# Side-chain swaps in an antibody Fv against acylphosphatase

The target was acylphosphatase from Bacillota.

Target sequence: MERNHLIVHGRVQGVGFRASAKQIADELDITGWAKNKSDGTVEIDAEGEGRQLKQFIDKINEGPTPFAKVQALDITEKEVTNSYDSFRTI

Starting Fv, numbered sequentially along each of its heavy and light chains: VH: EVQLVQSGAEVKKPGSSVKVSCKASGGSLKYYGISWVRQAPGQGLEWMGGIGTYNDKANYAQKFQGRVTITADESTSTAYMELSSLRSEDTAVYYCARRDFNPDNNYPSWGQGTLVTVSS VL: NFMLTQPHSVSESPGKTVTISCTRSSGSIGENYVYWYQQRPGSAPTTVIYRNNQRPSGVPDRFSGSIDSSSNSASLTISGLKTEDEADYYCQSQEFTTSYMVFGGGTKLTVL

The two are predicted to dock like this:
């Protein structure tokens, strides 16, 4: 189990980003949340097994929808909380 | 801070191969991408390809497709670039560059460069 | 699938201000962050601007970056020019994948 906090920069709001991130997370057994921030970024907190979490981050970085464009990805490793039972858009 | 230390200069004959290493110290390769960029004498910077440590997938500039192989060994924090079928036009300084995904310095750090000379 | 075009050379006197342009050939300059590298002779490049206008720690505040959507270009501005600023300068942006670098052709800055 690993946990990563992400800030996603680019054309990432209003393009189905959070909904697609949830779909990818559910497919990879990733829990946590995705949130639009007032500065135009998307904030993600994600917990999962190491390999699946790497795949999740890779798909986020590539742009999870055809309309999204990721300019940069900021990643911070955090201690696992084991407090999430699903991945939510908030 | 991550420092990138590259292997030493090499002199090669046409038709041979060269493998340049790039070791990250003071940090890890987890979540970092490595790019390889070369610079021929008196010329600008030319991207050759890169590898992301997330999925171990290498991507190559079309010019080098089929001649370059980029790999990474996460356990030793070392990336490699191998260029085959060398020609005199491949004489250049070869750089590795690593982007840190850390919010404080999400920009490339550069290795010191490796001179590869291809001559008869 | 785009090119970045820089002037071949620029020159200016110590204490003055120089601006180096970086024009994107297709698509919007704002689609990708722009980075600027300084390269002194015989040395590896170093980052002086990242994410359009941010300075790494240790880079003097007389270095600044900007984006101009109307000319589809980025600019590096160096004020209070010093002889130590004499170097080649490269702009760089990315294609849609994070590992793919697009470099400008480089600009030789001469301080006279």
């Amino acid at each position: 189990m690993e946990r990563n906090h992400l800030i996603v920069h680019g054309r990432v709001q209003g393009v189905g980003f959070r909904a697609s991130a949830k779909q990818i997370a559910d497919e990879l057994d990733i829990t946590g949340w995705a949130k639009n921030k007032s500065d135009g970024t998307v904030e993600i907190d994600a917990e999962g097994e190491g390999r699946q979490l790497k795949q999740f981050i890779d798909k986020i970085n590539e742009g999870p929808t055809p309309f999204a464009k990721v300019q940069a990805l900021d990643i911070t490793e955090k201690e696992v909380t084991n407090s999430y039972d699903s991945f939510r858009t908030i | 801070e991550v420092q990138l230390v590259q292997s030493g200069a090499e002199v090669k004959k046409p038709g041979s191969s060269v493998k340049v290493s790039c070791k990250a110290s003071g940090g890890s390769l987890k979540y970092y991408g490595i790019s390889w960029v070369r610079q021929a004498p008196g010329q600008g910077l030319e991207w050759m390809g890169g590898i992301g440590t997330y999925n171990d997938k290498a991507n190559y500039a079309q010019k080098f497709q089929g001649r370059v192989t980029i790999t990474a060994d996460e356990s030793t924090s070392t990336a490699y670039m191998e260029l085959s079928s060398l020609r005199s036009e491949d004489t250049a300084v070869y750089y590795c560059a690593r982007r840190d995904f850390n919010p404080d310095n999400n920009y490339p750090s550069w290795g010191q460069g490796t001179l590869v000379t291809v001559s008869s | 699938n785009f090119m970045l075009t820089q002037p071949h050379s620029v020159s200016e006197s110590p204490g003055k201000t120089v601006t180096i342009s970086c024009t994107r050939s297709s698509g919007s300059i704002g689609e990708n962050y722009v980075y600027w590298y300084q390269q002194r002779p015989g040395s590896a490049p170093t980052t002086v601007i990242y994410r359009n206008n941010q300075r790494p720690s240790g880079v003097p505040d007389r270095f600044s970056g900007s984006i101009d959507s109307s000319s589809n270009s980025a600019s590096l501005t160096i004020s209070g020019l010093k002889t130590e600023d004499e170097a080649d300068y490269y702009c760089q942006s990315q294609e849609f994948t994070t590992s793919y670098m697009v470099f400008g052709g480089g600009t030789k800055l001469t301080v006279l």

All structures, and all judgments of whether a swap strengthened, weakened or preserved binding, were computed rather than measured.

## Light F96L

With light F96L, the predicted affinity fell sharply from that of the starting design, the first parent. Light F96, in CDR-L3, had rested against target K69, whereas the leucine candidate could not be placed reliably on the target. Leucine is also hydrophobic, so the size or flat face of the ring probably mattered. The swap was dropped.

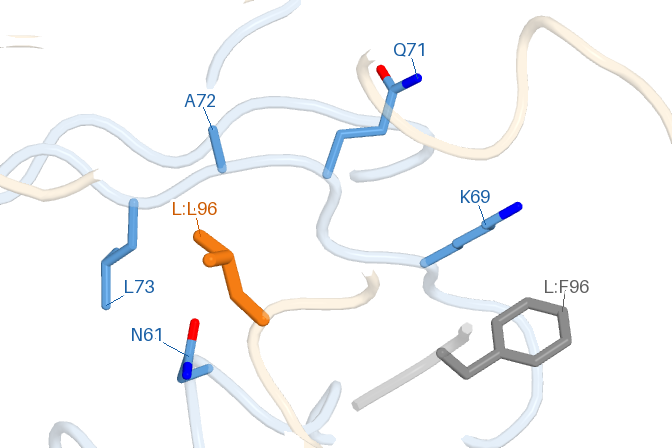
Light F96L laid onto the parent's pose, with the old side chain in gray, the new one in orange and target N61, K69, Q71, A72 and L73 in blue. The close-ups each come from a single predicted structure, whose polar contacts are dashed; some don't hold up in repeat predictions, and the text doesn't count them.

## Heavy N55S

The outcome of heavy N55S was a strong predicted destabilization of the complex. In the parent, this CDR-H2 asparagine lay against target D58 and hydrogen-bonded to it. With serine, no dependable binding arrangement emerged. A shorter side chain may have suited the site less well, although that contact alone did not explain so large a loss. The parent was retained.

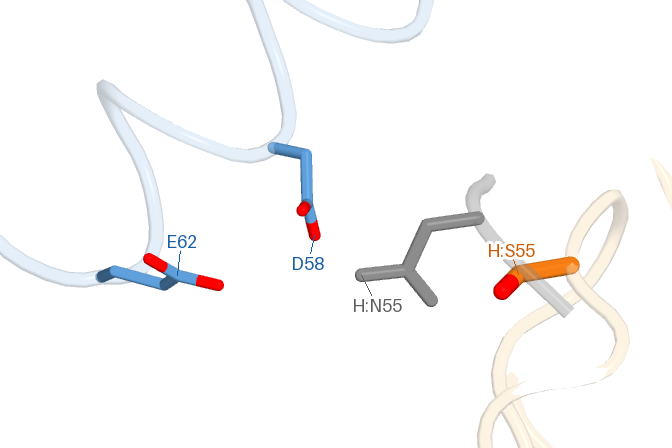
Heavy N55S overlaid on the parent's pose, beside target D58 and E62.

## Heavy N102S, light N32S and light Y33L

The expected effect on affinity of heavy N102S, light N32S and light Y33L was detrimental. Heavy N102 in CDR-H3 had only grazed target I75, as light N32 in CDR-L1 had grazed target K69 and Q71. Light Y33 had done more, hydrogen-bonding to target H9 and packing against H9, Q71 and A72.

Leucine has neither the ring nor the hydroxyl, which made it a plausible cause. However, the swaps came together and the candidate's position on the target was uncertain. None was kept.

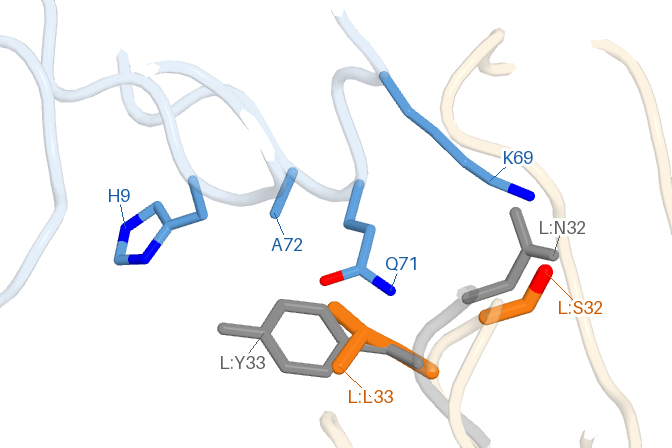
Light Y33L and N32S, with target H9, K69, Q71 and A72.

## Heavy F101T, light N32Y and light R51K

Next came heavy F101T, light N32Y and light R51K. Together they were predicted to hurt binding, and they gave no trustworthy model of the complex. Heavy F101 in CDR-H3 had covered target L73 and I75 while making a backbone-to-backbone hydrogen bond with I75. Light R51 in CDR-L2 had formed a salt bridge with target D74.

Threonine offers much less hydrophobic surface, lysine keeps arginine's charge but changes its geometry, and tyrosine adds bulk at light 32. Any of these could have contributed, and the parent stood.

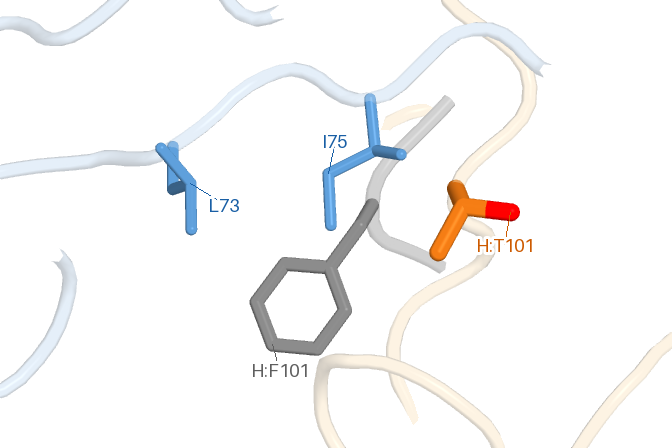
Heavy F101T superimposed on the parent's pose, with target L73 and I75.

## Heavy L29S, heavy Y54F and light T97S

With heavy L29S, heavy Y54F and light T97S, the predicted affinity rose greatly. Heavy Y54 in CDR-H2 had packed against I57 and D58 on a target helix, and phenylalanine extended that contact to target N61 and I75. Removing the hydroxyl may have let the ring settle more closely onto this partly hydrophobic patch.

In CDR-H1, heavy S29 brushed target E77, where leucine had made no lasting contact, and neighboring heavy K30 gained a backbone hydrogen bond to E77. Light 97 in CDR-L3 had no consistent contact before or after, and the salt bridge from heavy framework E74 to target K54 was lost. The gain could not be assigned to any one swap. All three were carried into the new parent.

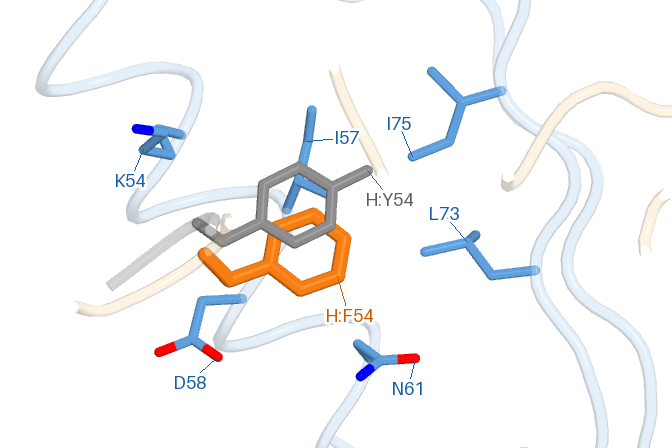
Heavy Y54F, with target K54, I57, D58, N61, L73 and I75.

## Heavy S29A, heavy F101M and light F96V

Heavy S29A, heavy F101M and light F96V severely destabilized the modelled complex, and the Fv adopted a different pose. In the parent, light F96 now lay across target N61, V70, Q71, A72 and L73, but valine merely skimmed target T76. Heavy M101 met target K54 instead of L73 and I75, and the backbone pairing with I75 disappeared. Heavy A29 lost the faint contact with target E77.

Removing both aromatic rings probably loosened the hold on the target strand, although the individual effects were not separated. The candidate was set aside.

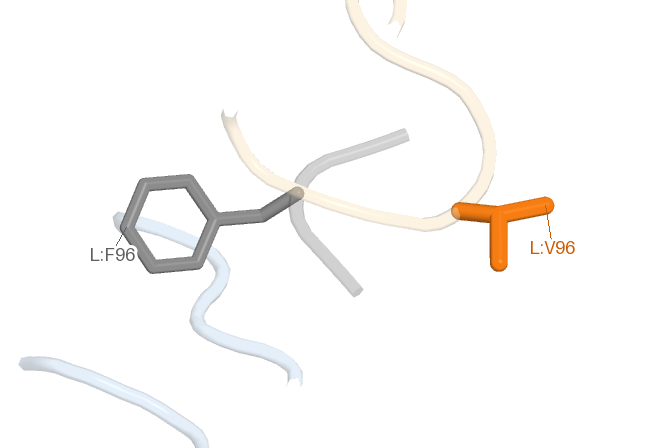
Light F96V, with the parent laid onto the new pose and no target residue near enough to draw.

## Light F96R

The computed effect of light F96R on affinity was highly detrimental. The ring's packing against target N61 and V70 through L73 gave way to a complex with no well-defined arrangement. Arginine is large, but it is also flexible and charged. Since leucine had fared badly too, the site appeared to favor an aromatic ring over size or hydrophobicity alone. Light F96 stayed.

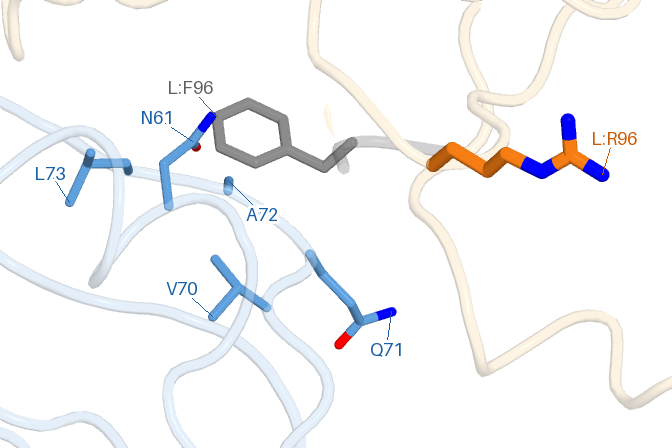
Light F96R laid onto the parent's pose, with target N61, V70, Q71, A72 and L73.

## Heavy S29A, light N32D and light R51E

This candidate combined heavy S29A, light N32D and light R51E. It was predicted to hurt binding badly and could not be positioned with confidence. Heavy S29 had made only glancing contact with target E77, and light N32 with target K69 and Q71. Light R51E, however, replaced the salt-bridge partner of target D74 with a like charge. Repulsion was a reasonable explanation, though it was not tested alone. The parent was unchanged.

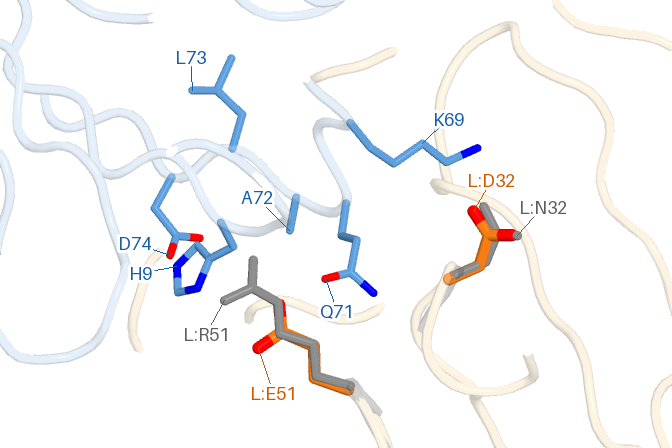
Light R51E and N32D overlaid on the parent's pose, with target H9, K69, Q71, A72, L73 and D74.

## Heavy N55E

With heavy N55E, the predicted affinity stayed about where it was. In this parent, heavy N55 only just reached target D58, and glutamate made no persistent contact. Light F96 also lost its packing against target V70, Q71 and A72 without evident cost.

Contact between heavy 55 and target D58 thus seemed dispensable here, which left the earlier serine result, obtained in a different parent, unexplained. Asparagine was retained.

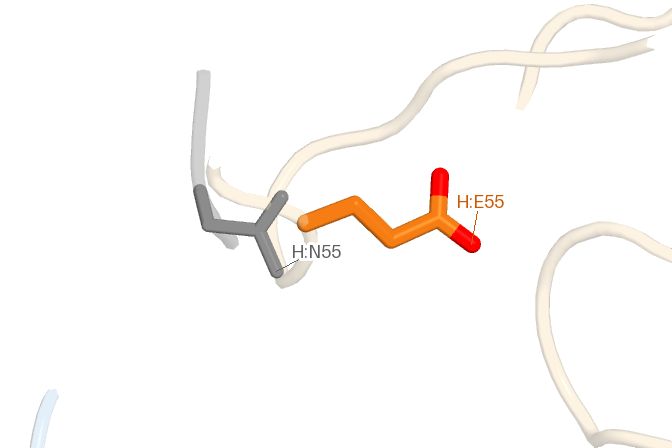
Heavy N55E, with the parent superimposed on the new pose and no target residue within drawing range.

## Light R51Y

Light R51Y left the computed stability of the complex essentially unchanged. Tyrosine replaced the salt bridge to target D74 with a hydrogen bond and added packing against target H9 and A72, while heavy F101 lost contact with target L73. These gains and losses may have balanced. A positive charge was apparently unnecessary when the side chain could still engage target D74. The swap was not adopted.

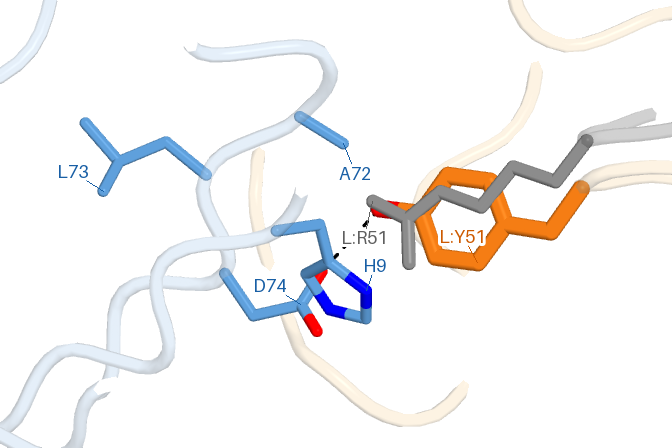
Light R51Y, with target H9, A72, L73 and D74.

## Heavy N106F, light Y33V and light R51N

The predicted effect on affinity of heavy N106F, light Y33V and light R51N was severely detrimental, and no credible pose was found. Heavy N106 in CDR-H3 had hydrogen-bonded to target D74 and the backbone of target L73, which a phenylalanine side chain cannot do. Valine removed the light 33 ring from target H9, Q71 and A72, and asparagine at light 51 could not preserve the salt bridge to target D74.

Disturbing both partners of that aspartate may have been costly, but the lost ring could also have mattered. All three swaps were discarded.

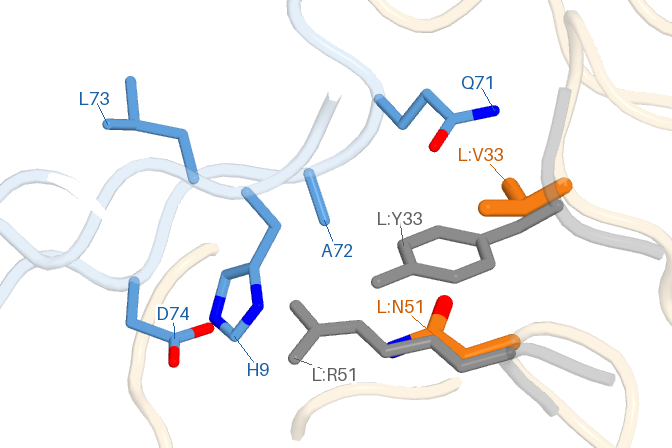
Light Y33V and R51N, with target H9, Q71, A72, L73 and D74.

## Heavy F54E

Heavy F54E was tried alone. It was predicted to hurt binding. Phenylalanine had lain against target I57, D58, N61 and I75, whereas glutamate kept only a marginal contact with D58. Light F96 also slipped off target V70. A carboxylate was probably a poor match for a patch containing isoleucines and an aspartate, where both aromatic residues had packed. The parent kept heavy F54.

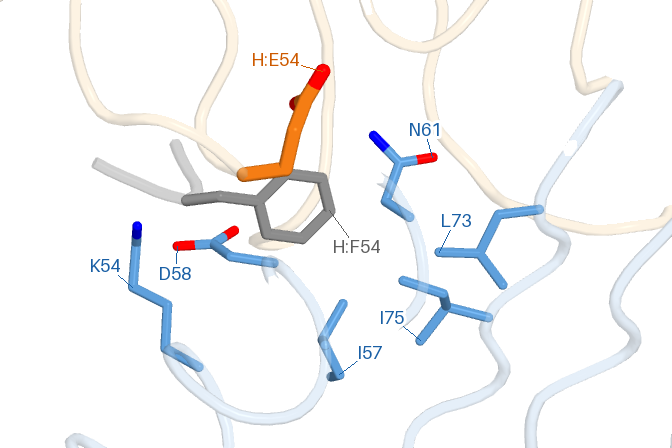
Heavy F54E, with target K54, I57, D58, N61, L73 and I75.

## Heavy K30N

With heavy K30N, the expected affinity held roughly steady. This CDR-H1 position gave up its salt bridge with target E2, kept its packing and backbone hydrogen bond to target E77, and added a side-chain hydrogen bond to E77. Either the new bond compensated or the salt bridge had contributed little. Lysine remained in the parent.

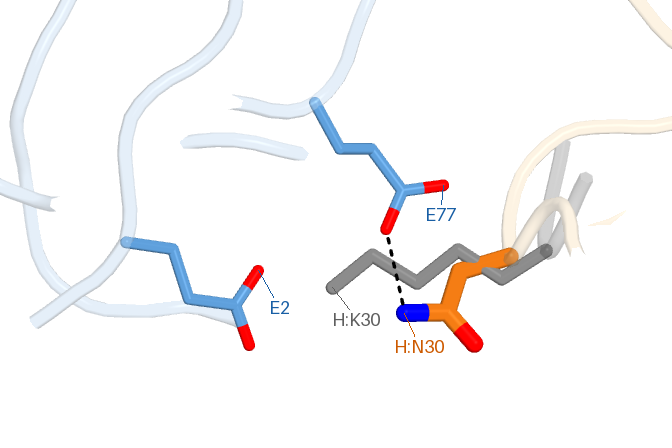
Heavy K30N, with target E2 and E77.

## Light G30S

The outcome of light G30S was a complex of about the same predicted stability. Both glycine and serine at this CDR-L1 position hydrogen-bonded to target Q71 through the backbone, which likely explained why a small added side chain made little difference. The swap was not carried forward.

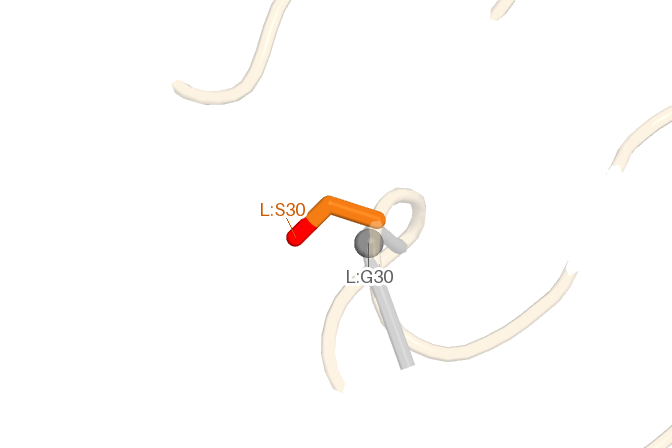
Light G30S, with no target residue close enough to be shown.

## Heavy G52F

The predicted effect of heavy G52F on affinity was beneficial. Glycine at this CDR-H2 position had made no sustained contact, and the new ring touched target N61 only lightly. Elsewhere, light S97 gained a backbone hydrogen bond to target N61, while heavy T53 lost one to target K54. With so little direct contact, the ring may have acted by adjusting how the neighboring loops met the helix. This candidate became the parent.

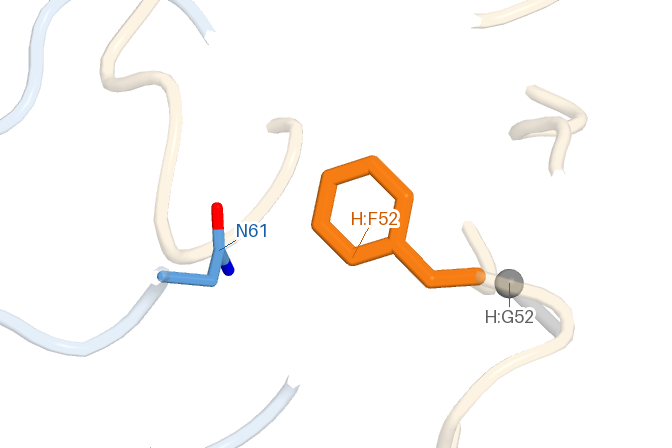
Heavy G52F, with target N61.

## Heavy G33A

Then came heavy G33A, in CDR-H1. It was predicted to help binding. Neither residue made regular contact with the target, and light Y33 lost a hydrogen bond to target H9, so the contacts did not explain the gain. Alanine restricts the backbone more than glycine does and might have steadied the loop. The swap was carried forward.

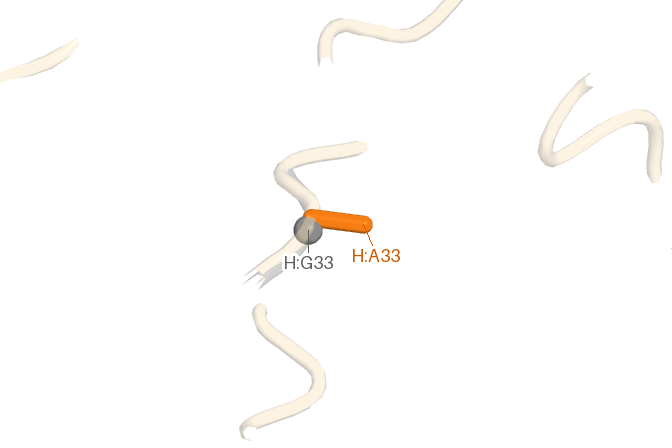
Heavy G33A, with no target residue near enough to draw.

## Light E31Y

With light E31Y, the modelled affinity remained much the same. The backbone hydrogen bond from this CDR-L1 position to target Q71 survived, and the tyrosine added packing against target K69 without clear benefit. As at light 30, the backbone seemed to matter more than the side chain. The parent was retained.

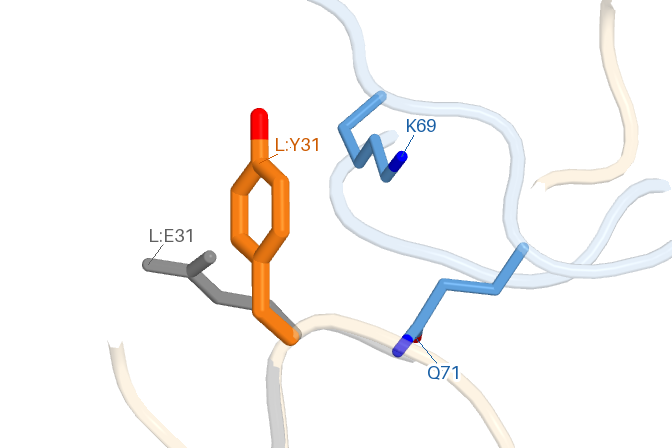
Light E31Y, with target K69 and Q71.

## The resulting design

The best design carried heavy L29S, G33A, G52F and Y54F together with light T97S, and it was predicted to bind far better than the start. Its interface was modelled with confidence and again included the salt bridge from heavy E74 to target K54 and the hydrogen bond from heavy N55 to target D58.

Final sequence: VH: EVQLVQSGAEVKKPGSSVKVSCKASGGSSKYYAISWVRQAPGQGLEWMGGIFTFNDKANYAQKFQGRVTITADESTSTAYMELSSLRSEDTAVYYCARRDFNPDNNYPSWGQGTLVTVSS VL: NFMLTQPHSVSESPGKTVTISCTRSSGSIGENYVYWYQQRPGSAPTTVIYRNNQRPSGVPDRFSGSIDSSSNSASLTISGLKTEDEADYYCQSQEFSTSYMVFGGGTKLTVL

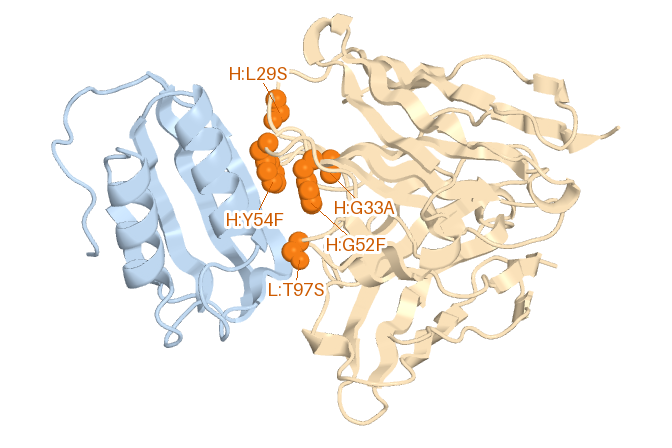
The whole final complex, with the target in pale blue, the binder in pale orange and the side chains that differ from the start as orange spheres.

## What this target wants from a binder

The predictions favored aromatic packing across the target's helix, from K54 to N61, and its strand, from Q71 to I75. Single swaps supported this most clearly at heavy F54 and light F96. Heavy F101 and light Y33 also packed against the strand, but were replaced only in combinations, all unfavorable. Heavy Y31, which contacted target N4, I57, I75 and E77, was never varied.

Around target D74, the favored designs kept hydrogen-bond donors: asparagine at heavy 106 and either arginine or tyrosine at light 51. Phenylalanine at heavy 52 and alanine at heavy 33 were preferred to glycine despite little or no direct contact. Heavy 30, light 30 and light 31 each tolerated a swap that preserved the backbone hydrogen bond.

The predictions argued against leucine or arginine at light 96, glutamate at heavy 54 and, at least in the starting design, serine at heavy 55. Less directly, they disfavored an acid at light 51, facing target D74, and the removal of the rings at heavy 101 and light 33.